# Reading an antibody interface on a bacterial cupin

The target was a bacterial protein containing a cupin type-2 domain. Its site consisted mostly of loops, bordered by a short stretch of strand and a few helical residues, and the binder was an antibody Fv.

Target sequence: MLWRRAGHSDDHRPRGRVKTFEAFRNLRPILLAEGLTARAVNGERITMALVDLEPHSKSPDHHHENEQLGFVVNGSIEFRVGTDTRVLHAGDSYVIPSHVPHQATAGAEGATVVDIFAPVRADWEKLERSDPAPGRWP

Starting design: VH: EVQLVESGGGLVQPGGSLKLSCAASGFTSSDYDMNWVRQAPGKGLEWVARIRNKSYGSDTYYADSVKDRFTISRDDSKNTAYLQMNNLKTEDTAVYYCARLDVNRGSSFDYWGQGTLVTVSS VL: QTVVTQEPSLTVSPGGTVTLTCGSSTGVITDLGTVNWVQQKPGQAPRGLIGSINTRSSGTPARFSGSLLGGKAALTLSGVQPEDEAEYYCLLPVAKNYVFGGGTKLTVL

Predicted starting complex, target first:
Amino acid sequence: MLWRRAGHSDDHRPRGRVKTFEAFRNLRPILLAEGLTARAVNGERITMALVDLEPHSKSPDHHHENEQLGFVVNGSIEFRVGTDTRVLHAGDSYVIPSHVPHQATAGAEGATVVDIFAPVRADWEKLERSDPAPGRWP
Amino acid sequence: EVQLVESGGGLVQPGGSLKLSCAASGFTSSDYDMNWVRQAPGKGLEWVARIRNKSYGSDTYYADSVKDRFTISRDDSKNTAYLQMNNLKTEDTAVYYCARLDVNRGSSFDYWGQGTLVTVSS
Amino acid sequence: QTVVTQEPSLTVSPGGTVTLTCGSSTGVITDLGTVNWVQQKPGQAPRGLIGSINTRSSGTPARFSGSLLGGKAALTLSGVQPEDEAEYYCLLPVAKNYVFGGGTKLTVL
Repeated sequence: MLWRRAGHSDDHRPRGRVKTFEAFRNLRPILLAEGLTARAVNGERITMALVDLEPHSKSPDHHHENEQLGFVVNGSIEFRVGTDTRVLHAGDSYVIPSHVPHQATAGAEGATVVDIFAPVRADWEKLERSDPAPGRWP
Repeated sequence: EVQLVESGGGLVQPGGSLKLSCAASGFTSSDYDMNWVRQAPGKGLEWVARIRNKSYGSDTYYADSVKDRFTISRDDSKNTAYLQMNNLKTEDTAVYYCARLDVNRGSSFDYWGQGTLVTVSS
Repeated sequence: QTVVTQEPSLTVSPGGTVTLTCGSSTGVITDLGTVNWVQQKPGQAPRGLIGSINTRSSGTPARFSGSLLGGKAALTLSGVQPEDEAEYYCLLPVAKNYVFGGGTKLTVL
């Protein structure tokens, strides 16, 4: 039984198979930046990603149109959102409004976070993926 | 006052070996990735090799053109990085620069040495 | 194998504005890209100008700015000075390795 992603194209070719359920361990990681990899699931309007950060890795200071919510699953992150900086641990959440600059630095043990974006990160669809490998979590 | 000084270049025959040094001052080298970049006469820049900072276990990476012939290493007690070049070829003729990579500021190649010339000719 | 593409040459008048671009053959450059820009004046060693798309290195004049432009990285020089005549290289990560572009020769007339 196949599900279709809703409402996106006048192309009448059948859309590819959409899995309702997926294990992150089966997904091929995307290299987002040095020390940052993501395993991402796209819905119609939302991207949900499990992001692994190597120990001490830093994201670029960046911004995007997507609103981003997330939380730390494992490890620690020093997170700057706008002008506010805080060290986050497992169970801590964050909200990044559209276009607000932000930057994250993983602690000595690295980190795993769940990030949620609206609208979808369409720019990630064209990125190269590597073979599946164990992530930092689960 | 950050400085990088390369040394060890010279003339060598094909098949020979050289070891380059990059002496660092004004910073703690173990906190940074170190890189070698070369420039053949009249040509552009070519990345050659990278050694990660101590927090990443000083892992090493190489351009395909030098893999298995060149070895990057570091001695952080001397604030120095090295490039051992074996089985040299005429196409390895270039000025060799060392460059610091600051992964803590978004992976910035901020400081470069003045270079050392390696000439491989018979 | 990633090829990094830059304009081979550009010309600008003193005081003018010019934008150099840097594209990757294997994808688009995203807001998480770690693009570096490196300047090399004739007869001199390279120097770092910009890292992480838009972060100026120490000593980089404010007239240099980095950005994203249509899936490419861009280096914009506003108010160009005669001393800006140089070759400009972009440098992209590919996995743990790096790849230089071919360089843009900027002539200031």

Residues are numbered sequentially along each chain, without an antibody numbering scheme. Every statement about binding here comes from a prediction, and the structures too were computed rather than measured. Each trial mutated the current lead, which at first was the starting design.

## Trial 1: Heavy-chain R50→T

Heavy-chain R50, in CDR-H2, formed a salt bridge with target E34. Replacing it with threonine was predicted to diminish binding, so the mutation was dropped. The variant could not be placed reliably on the target, but a short, neutral side chain presumably could not replace arginine's charge pairing.

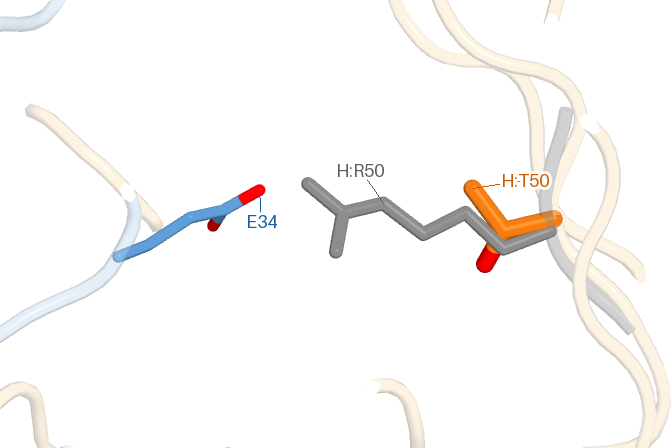
Heavy-chain R50→T overlaid on the lead's pose, with the old side chain in gray, the new one in orange and target E34 in blue. Only one of the repeated predictions is pictured each time, with dashes for its possible hydrogen bonds; some don't hold up in repeat predictions, and the text doesn't count them.

## Trial 2: Light-chain L32→S and G33→I

In CDR-L1, light-chain L32 rested against the target's own L32 and H62, while light-chain G33 grazed target P60. The pair came out behind in the prediction and was discarded. Its pose was uncertain: serine may have given up hydrophobic contact, or isoleucine may have crowded a spot suited to glycine.

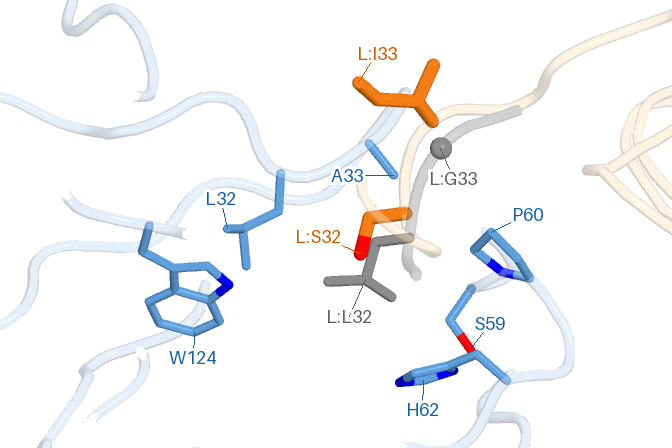
Light-chain L32→S and G33→I overlaid on the lead's pose, near target L32, P60 and H62.

## Trial 3: Heavy-chain N104→T and light-chain T30→S

Heavy-chain N104, in CDR-H3, lay against target K58 and made a backbone hydrogen bond to it. Light-chain T30, in CDR-L1, touched target D123 and L127. Together the mutations were expected to reduce affinity, and the lead stood. No dependable structure emerged, though either shortening asparagine or removing threonine's methyl group could have loosened the fit.

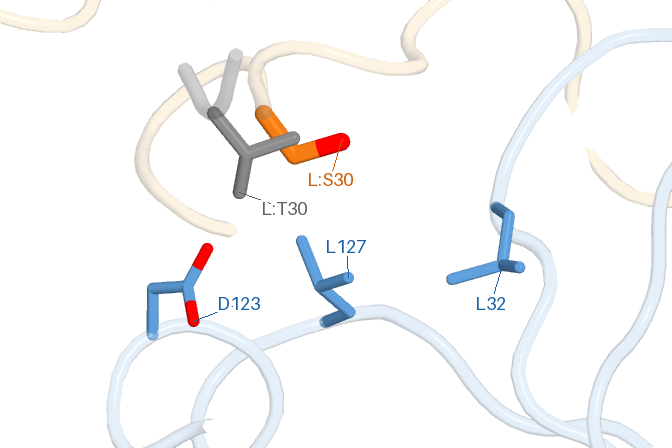
Light-chain T30→S beside target L32, D123 and L127.

## Trial 4: Heavy-chain S55→H and light-chain L32→W

Heavy-chain S55, in CDR-H2, contacted target H56, and light-chain L32 met target L32 and H62. Putting rings at both positions was predicted to be harmful, and neither was kept. The new contacts were unresolved, so excess bulk at one or both positions is only a plausible explanation.

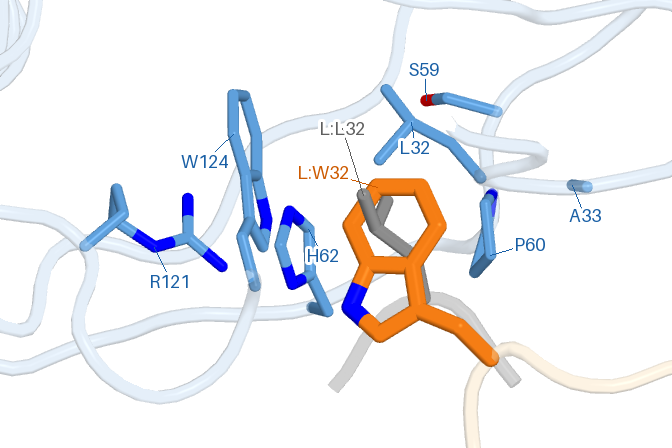
Light-chain L32→W among target L32, P60, H62 and W124.

## Trial 5: Light-chain L32→M and K96→I

This trial changed the same light-chain leucine along with K96, a CDR-L3 residue salt-bridged to target E54. The variant came out behind the current lead in the prediction, with no trustworthy pose. Isoleucine cannot form a salt bridge, which may have been the cost, but flexible methionine might also have fitted less well than leucine.

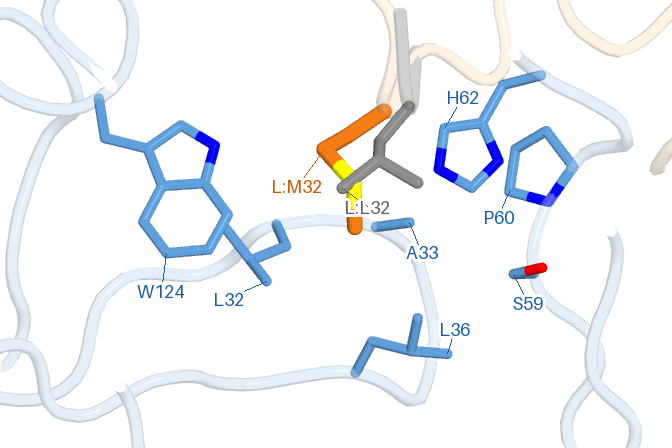
Light-chain L32→M overlaid on the lead's pose, near target L32, P60 and H62.

## Trial 6: Heavy-chain D33→N and Y56→I

Heavy-chain D33, in CDR-H1, sat near the similarly charged target E34. Heavy-chain Y56, in CDR-H2, hydrogen-bonded to the backbone of target P55 and S57. The combination was predicted to diminish binding and was set aside. Its geometry remained unclear, but losing tyrosine's ring and hydroxyl may have outweighed any relief of charge repulsion.

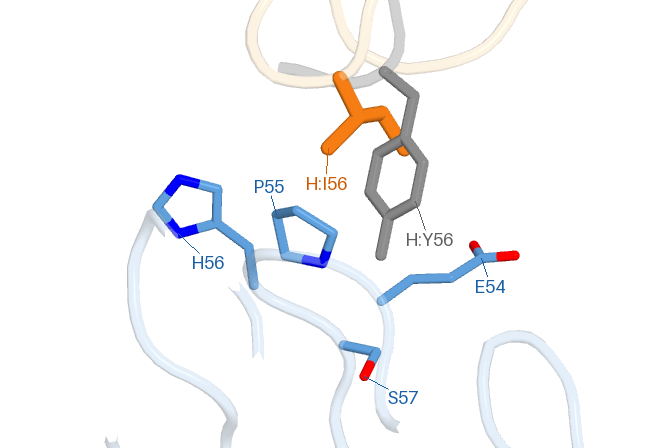
Heavy-chain Y56→I overlaid on the lead's pose, beside target E54, P55, H56 and S57.

## Trial 7: Heavy-chain D33→R and light-chain S52→M

Here heavy-chain D33, near target E34, had its charge reversed, while light-chain S52, a CDR-L2 residue brushing target P60 and D61, became methionine. Affinity was expected to fall, leaving the lead unchanged. No reliable contacts were available to explain why. Arginine could in principle attract the glutamate, but either longer side chain may have lacked room.

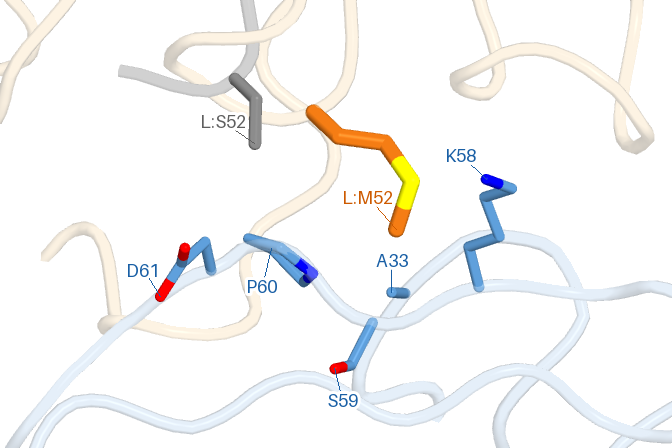
Light-chain S52→M near target K58, P60 and D61.

## Trial 8: Light-chain T30→D and T34→Y

In CDR-L1, light-chain T30 leaned on target D123 and L127, and light-chain T34 only just reached target P60. These mutations were predicted to be harmful and were not retained. The model settled on no clear arrangement. Aspartate may have repelled target D123, or tyrosine may have been too large beside the proline.

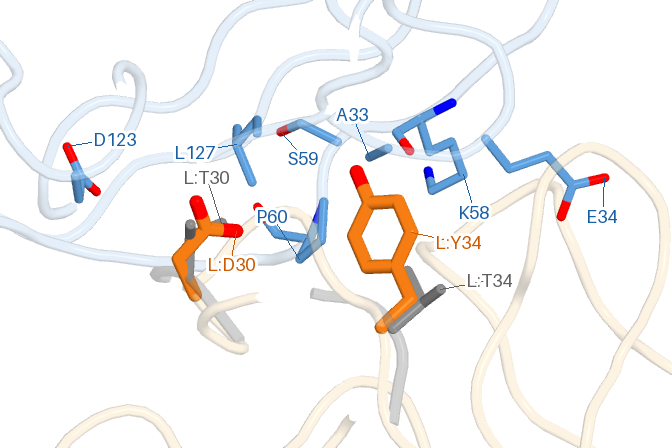
Light-chain T30→D and T34→Y overlaid on the lead's pose, with target P60, D123 and L127.

## Trial 9: Heavy-chain S55→I and light-chain N54→T

Heavy-chain S55 touched target H56, while light-chain N54, in CDR-L2, made glancing contact with target D61. This pair was predicted to boost binding and became the current lead.

The isoleucine still met target H56, and the threonine had no lasting target contact. A better hydrophobic fit against the histidine ring is a reasonable inference, although the light-chain mutation could also have contributed.

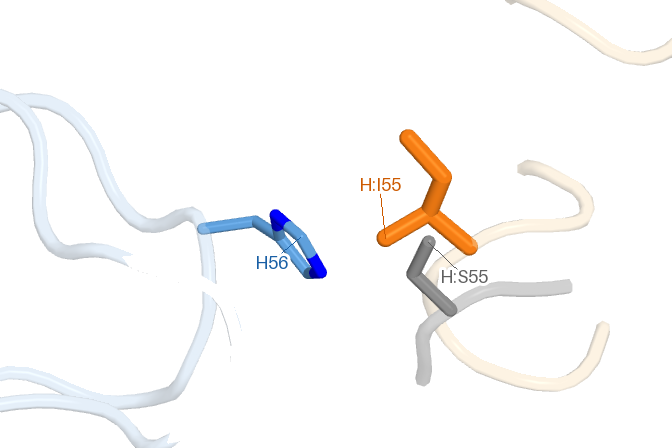
Heavy-chain S55→I beside target H56.

## Trial 10: Heavy-chain I55→S and light-chain V28→A

Heavy-chain I55, against target H56, returned to serine, and light-chain V28, a CDR-L1 residue against target K126, shrank to alanine. The variant came out far behind in the prediction, so the trial 9 design stayed. Its placement was uncertain, but both mutations removed nonpolar surface, possibly weakening two separate parts of the interface at once.

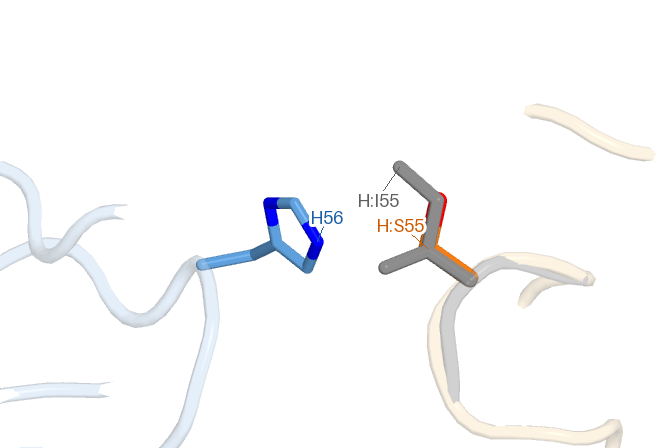
Heavy-chain I55→S overlaid on the lead's pose, beside target H56.

## Trial 11: Heavy-chain I55→V and light-chain T54→S

Heavy-chain I55 contacted target H56, whereas light-chain T54 had no steady partner on the target. Trimming a carbon from each was expected to enhance affinity, and both mutations were carried forward.

Valine kept the histidine contact and serine remained unengaged, so the contacts do not explain the gain. Valine may simply have fitted more comfortably, but neither mutation was tested alone.

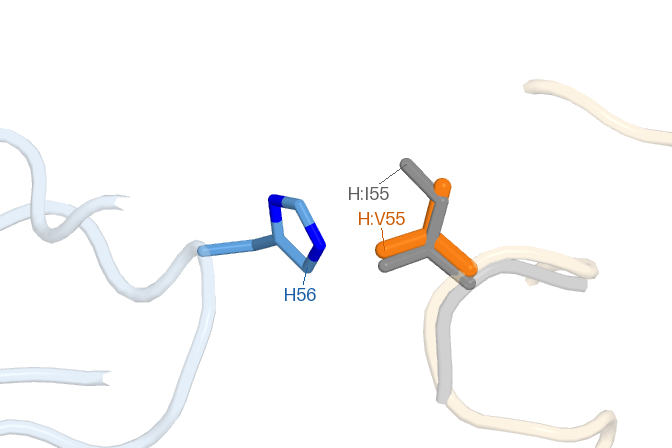
Heavy-chain I55→V beside target H56.

## Trial 12: Heavy-chain R50→S and N104→I

In the current lead, heavy-chain R50 paired with target E34, and heavy-chain N104 lay along target K58. Mutating both was predicted to diminish binding sharply, and the lead held. No credible pose resulted. Losing the salt bridge probably mattered, as trial 1 suggested, and replacing a polar amide beside the lysine may have added to the cost.

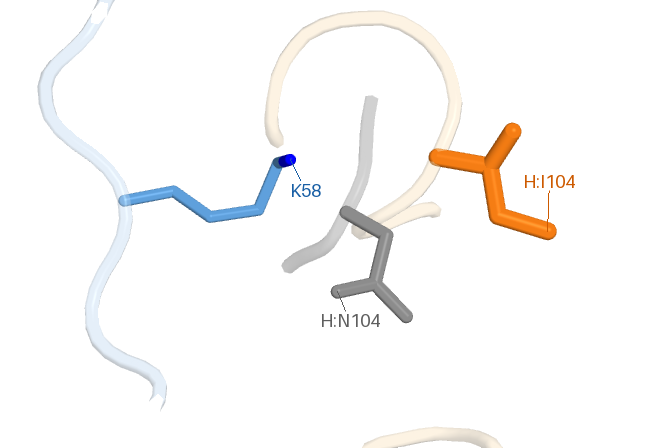
Heavy-chain N104→I overlaid on the lead's pose, beside target K58.

## Trial 13: Heavy-chain R52→H

Heavy-chain R52, in CDR-H2, also formed a salt bridge with target E34. Histidine here was expected to reduce affinity greatly and was rejected. Although the new contacts could not be established, histidine is shorter and mostly uncharged at neutral pH, making it a likely poor substitute beside glutamate.

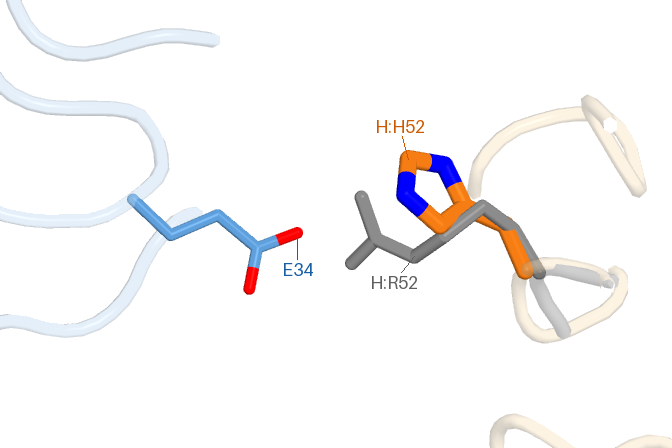
Heavy-chain R52→H overlaid on the lead's pose, beside target E34.

## Trial 14: Heavy-chain S107→F

Heavy-chain S107, in CDR-H3, made no consistent contact with the target. Phenylalanine was predicted to be helpful, and this variant became the current lead.

The ring settled against target K58, S59 and P60. Elsewhere, heavy-chain N104 gained a hydrogen bond to target K58, while heavy-chain Y56 lost its bond to the backbone of target S57. The ring probably helped by covering loop surface that serine could not reach, since proline and lysine's hydrocarbon stem both suit aromatic partners.

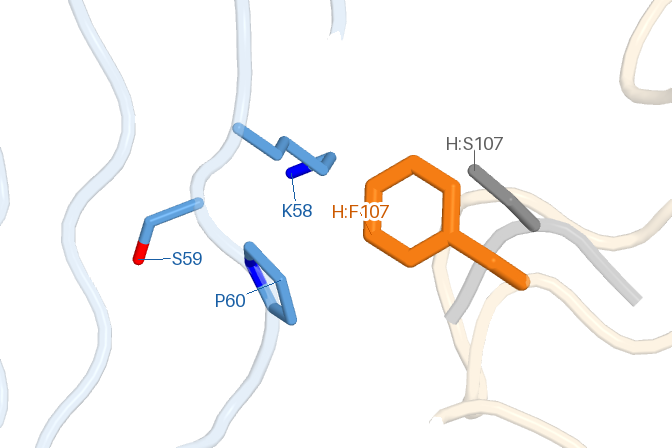
Heavy-chain S107→F with target K58, S59 and P60.

## Trial 15: Light-chain T34→W

Light-chain T34 now sat against target P60. With tryptophan there, the design came out far behind in the prediction, so threonine stayed.

The indole reached target A33, S59 and P60, but the heavy chain lost contacts: Y56 no longer rested on target H56, and both N104's hydrogen bond and F107's packing with target K58 disappeared. The bulky ring apparently gained local contact by disturbing the wider fit.

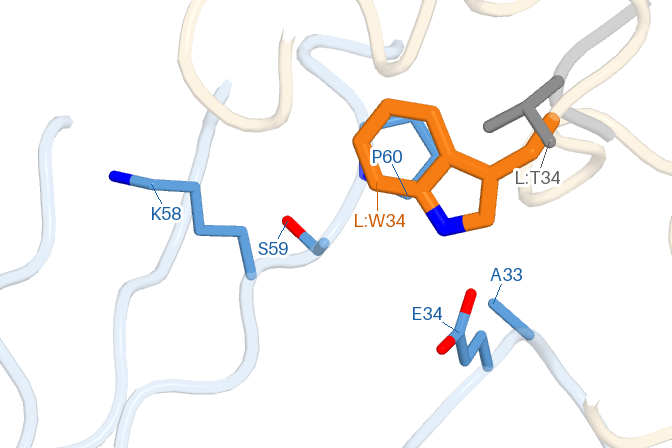
Light-chain T34→W with target A33, E34, K58, S59 and P60.

## The final design

The trial 14 variant was the best overall, coming out far ahead of the start in the prediction, with a confidently modelled interface. It carried heavy-chain S55→V and S107→F, plus light-chain N54→S.

Final design: VH: EVQLVESGGGLVQPGGSLKLSCAASGFTSSDYDMNWVRQAPGKGLEWVARIRNKVYGSDTYYADSVKDRFTISRDDSKNTAYLQMNNLKTEDTAVYYCARLDVNRGFSFDYWGQGTLVTVSS VL: QTVVTQEPSLTVSPGGTVTLTCGSSTGVITDLGTVNWVQQKPGQAPRGLIGSISTRSSGTPARFSGSLLGGKAALTLSGVQPEDEAEYYCLLPVAKNYVFGGGTKLTVL

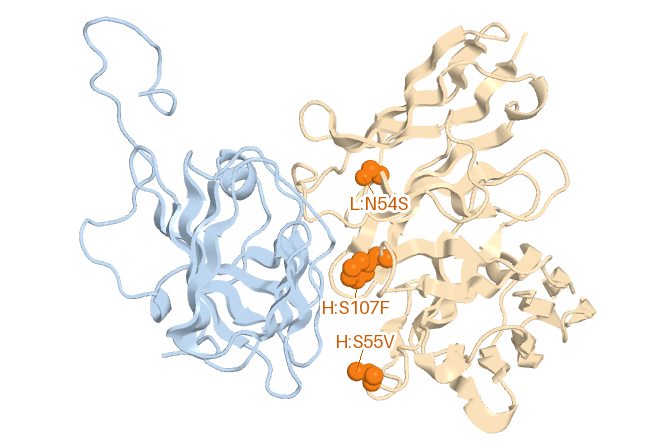
The final complex, with the target in pale blue, the binder in pale orange and side chains that differ from the start as orange spheres.

## What this target wants

The predictions favored arginines at heavy-chain 50 and 52, both paired with target E34; replacing either alone was predicted to be harmful. Along the target loop from H56 to P60, they favored an aromatic ring at heavy-chain 107. Paired mutations gave less direct support for a compact hydrophobic residue at heavy-chain 55 and for the hydrogen-bonding heavy-chain Y56 and N104.

On the light chain, the preferred design kept modestly sized packing residues at V28, T30, L32 and T34, and a positive K96 between target E34 and E54. Of these, only T34 was mutated alone. Light-chain D31 formed a salt bridge with target R121 but was never varied.

Overall, the predictions favored preserving the charge pairs and covering the target loop from the heavy chain, while avoiding large aromatic side chains at light-chain 34.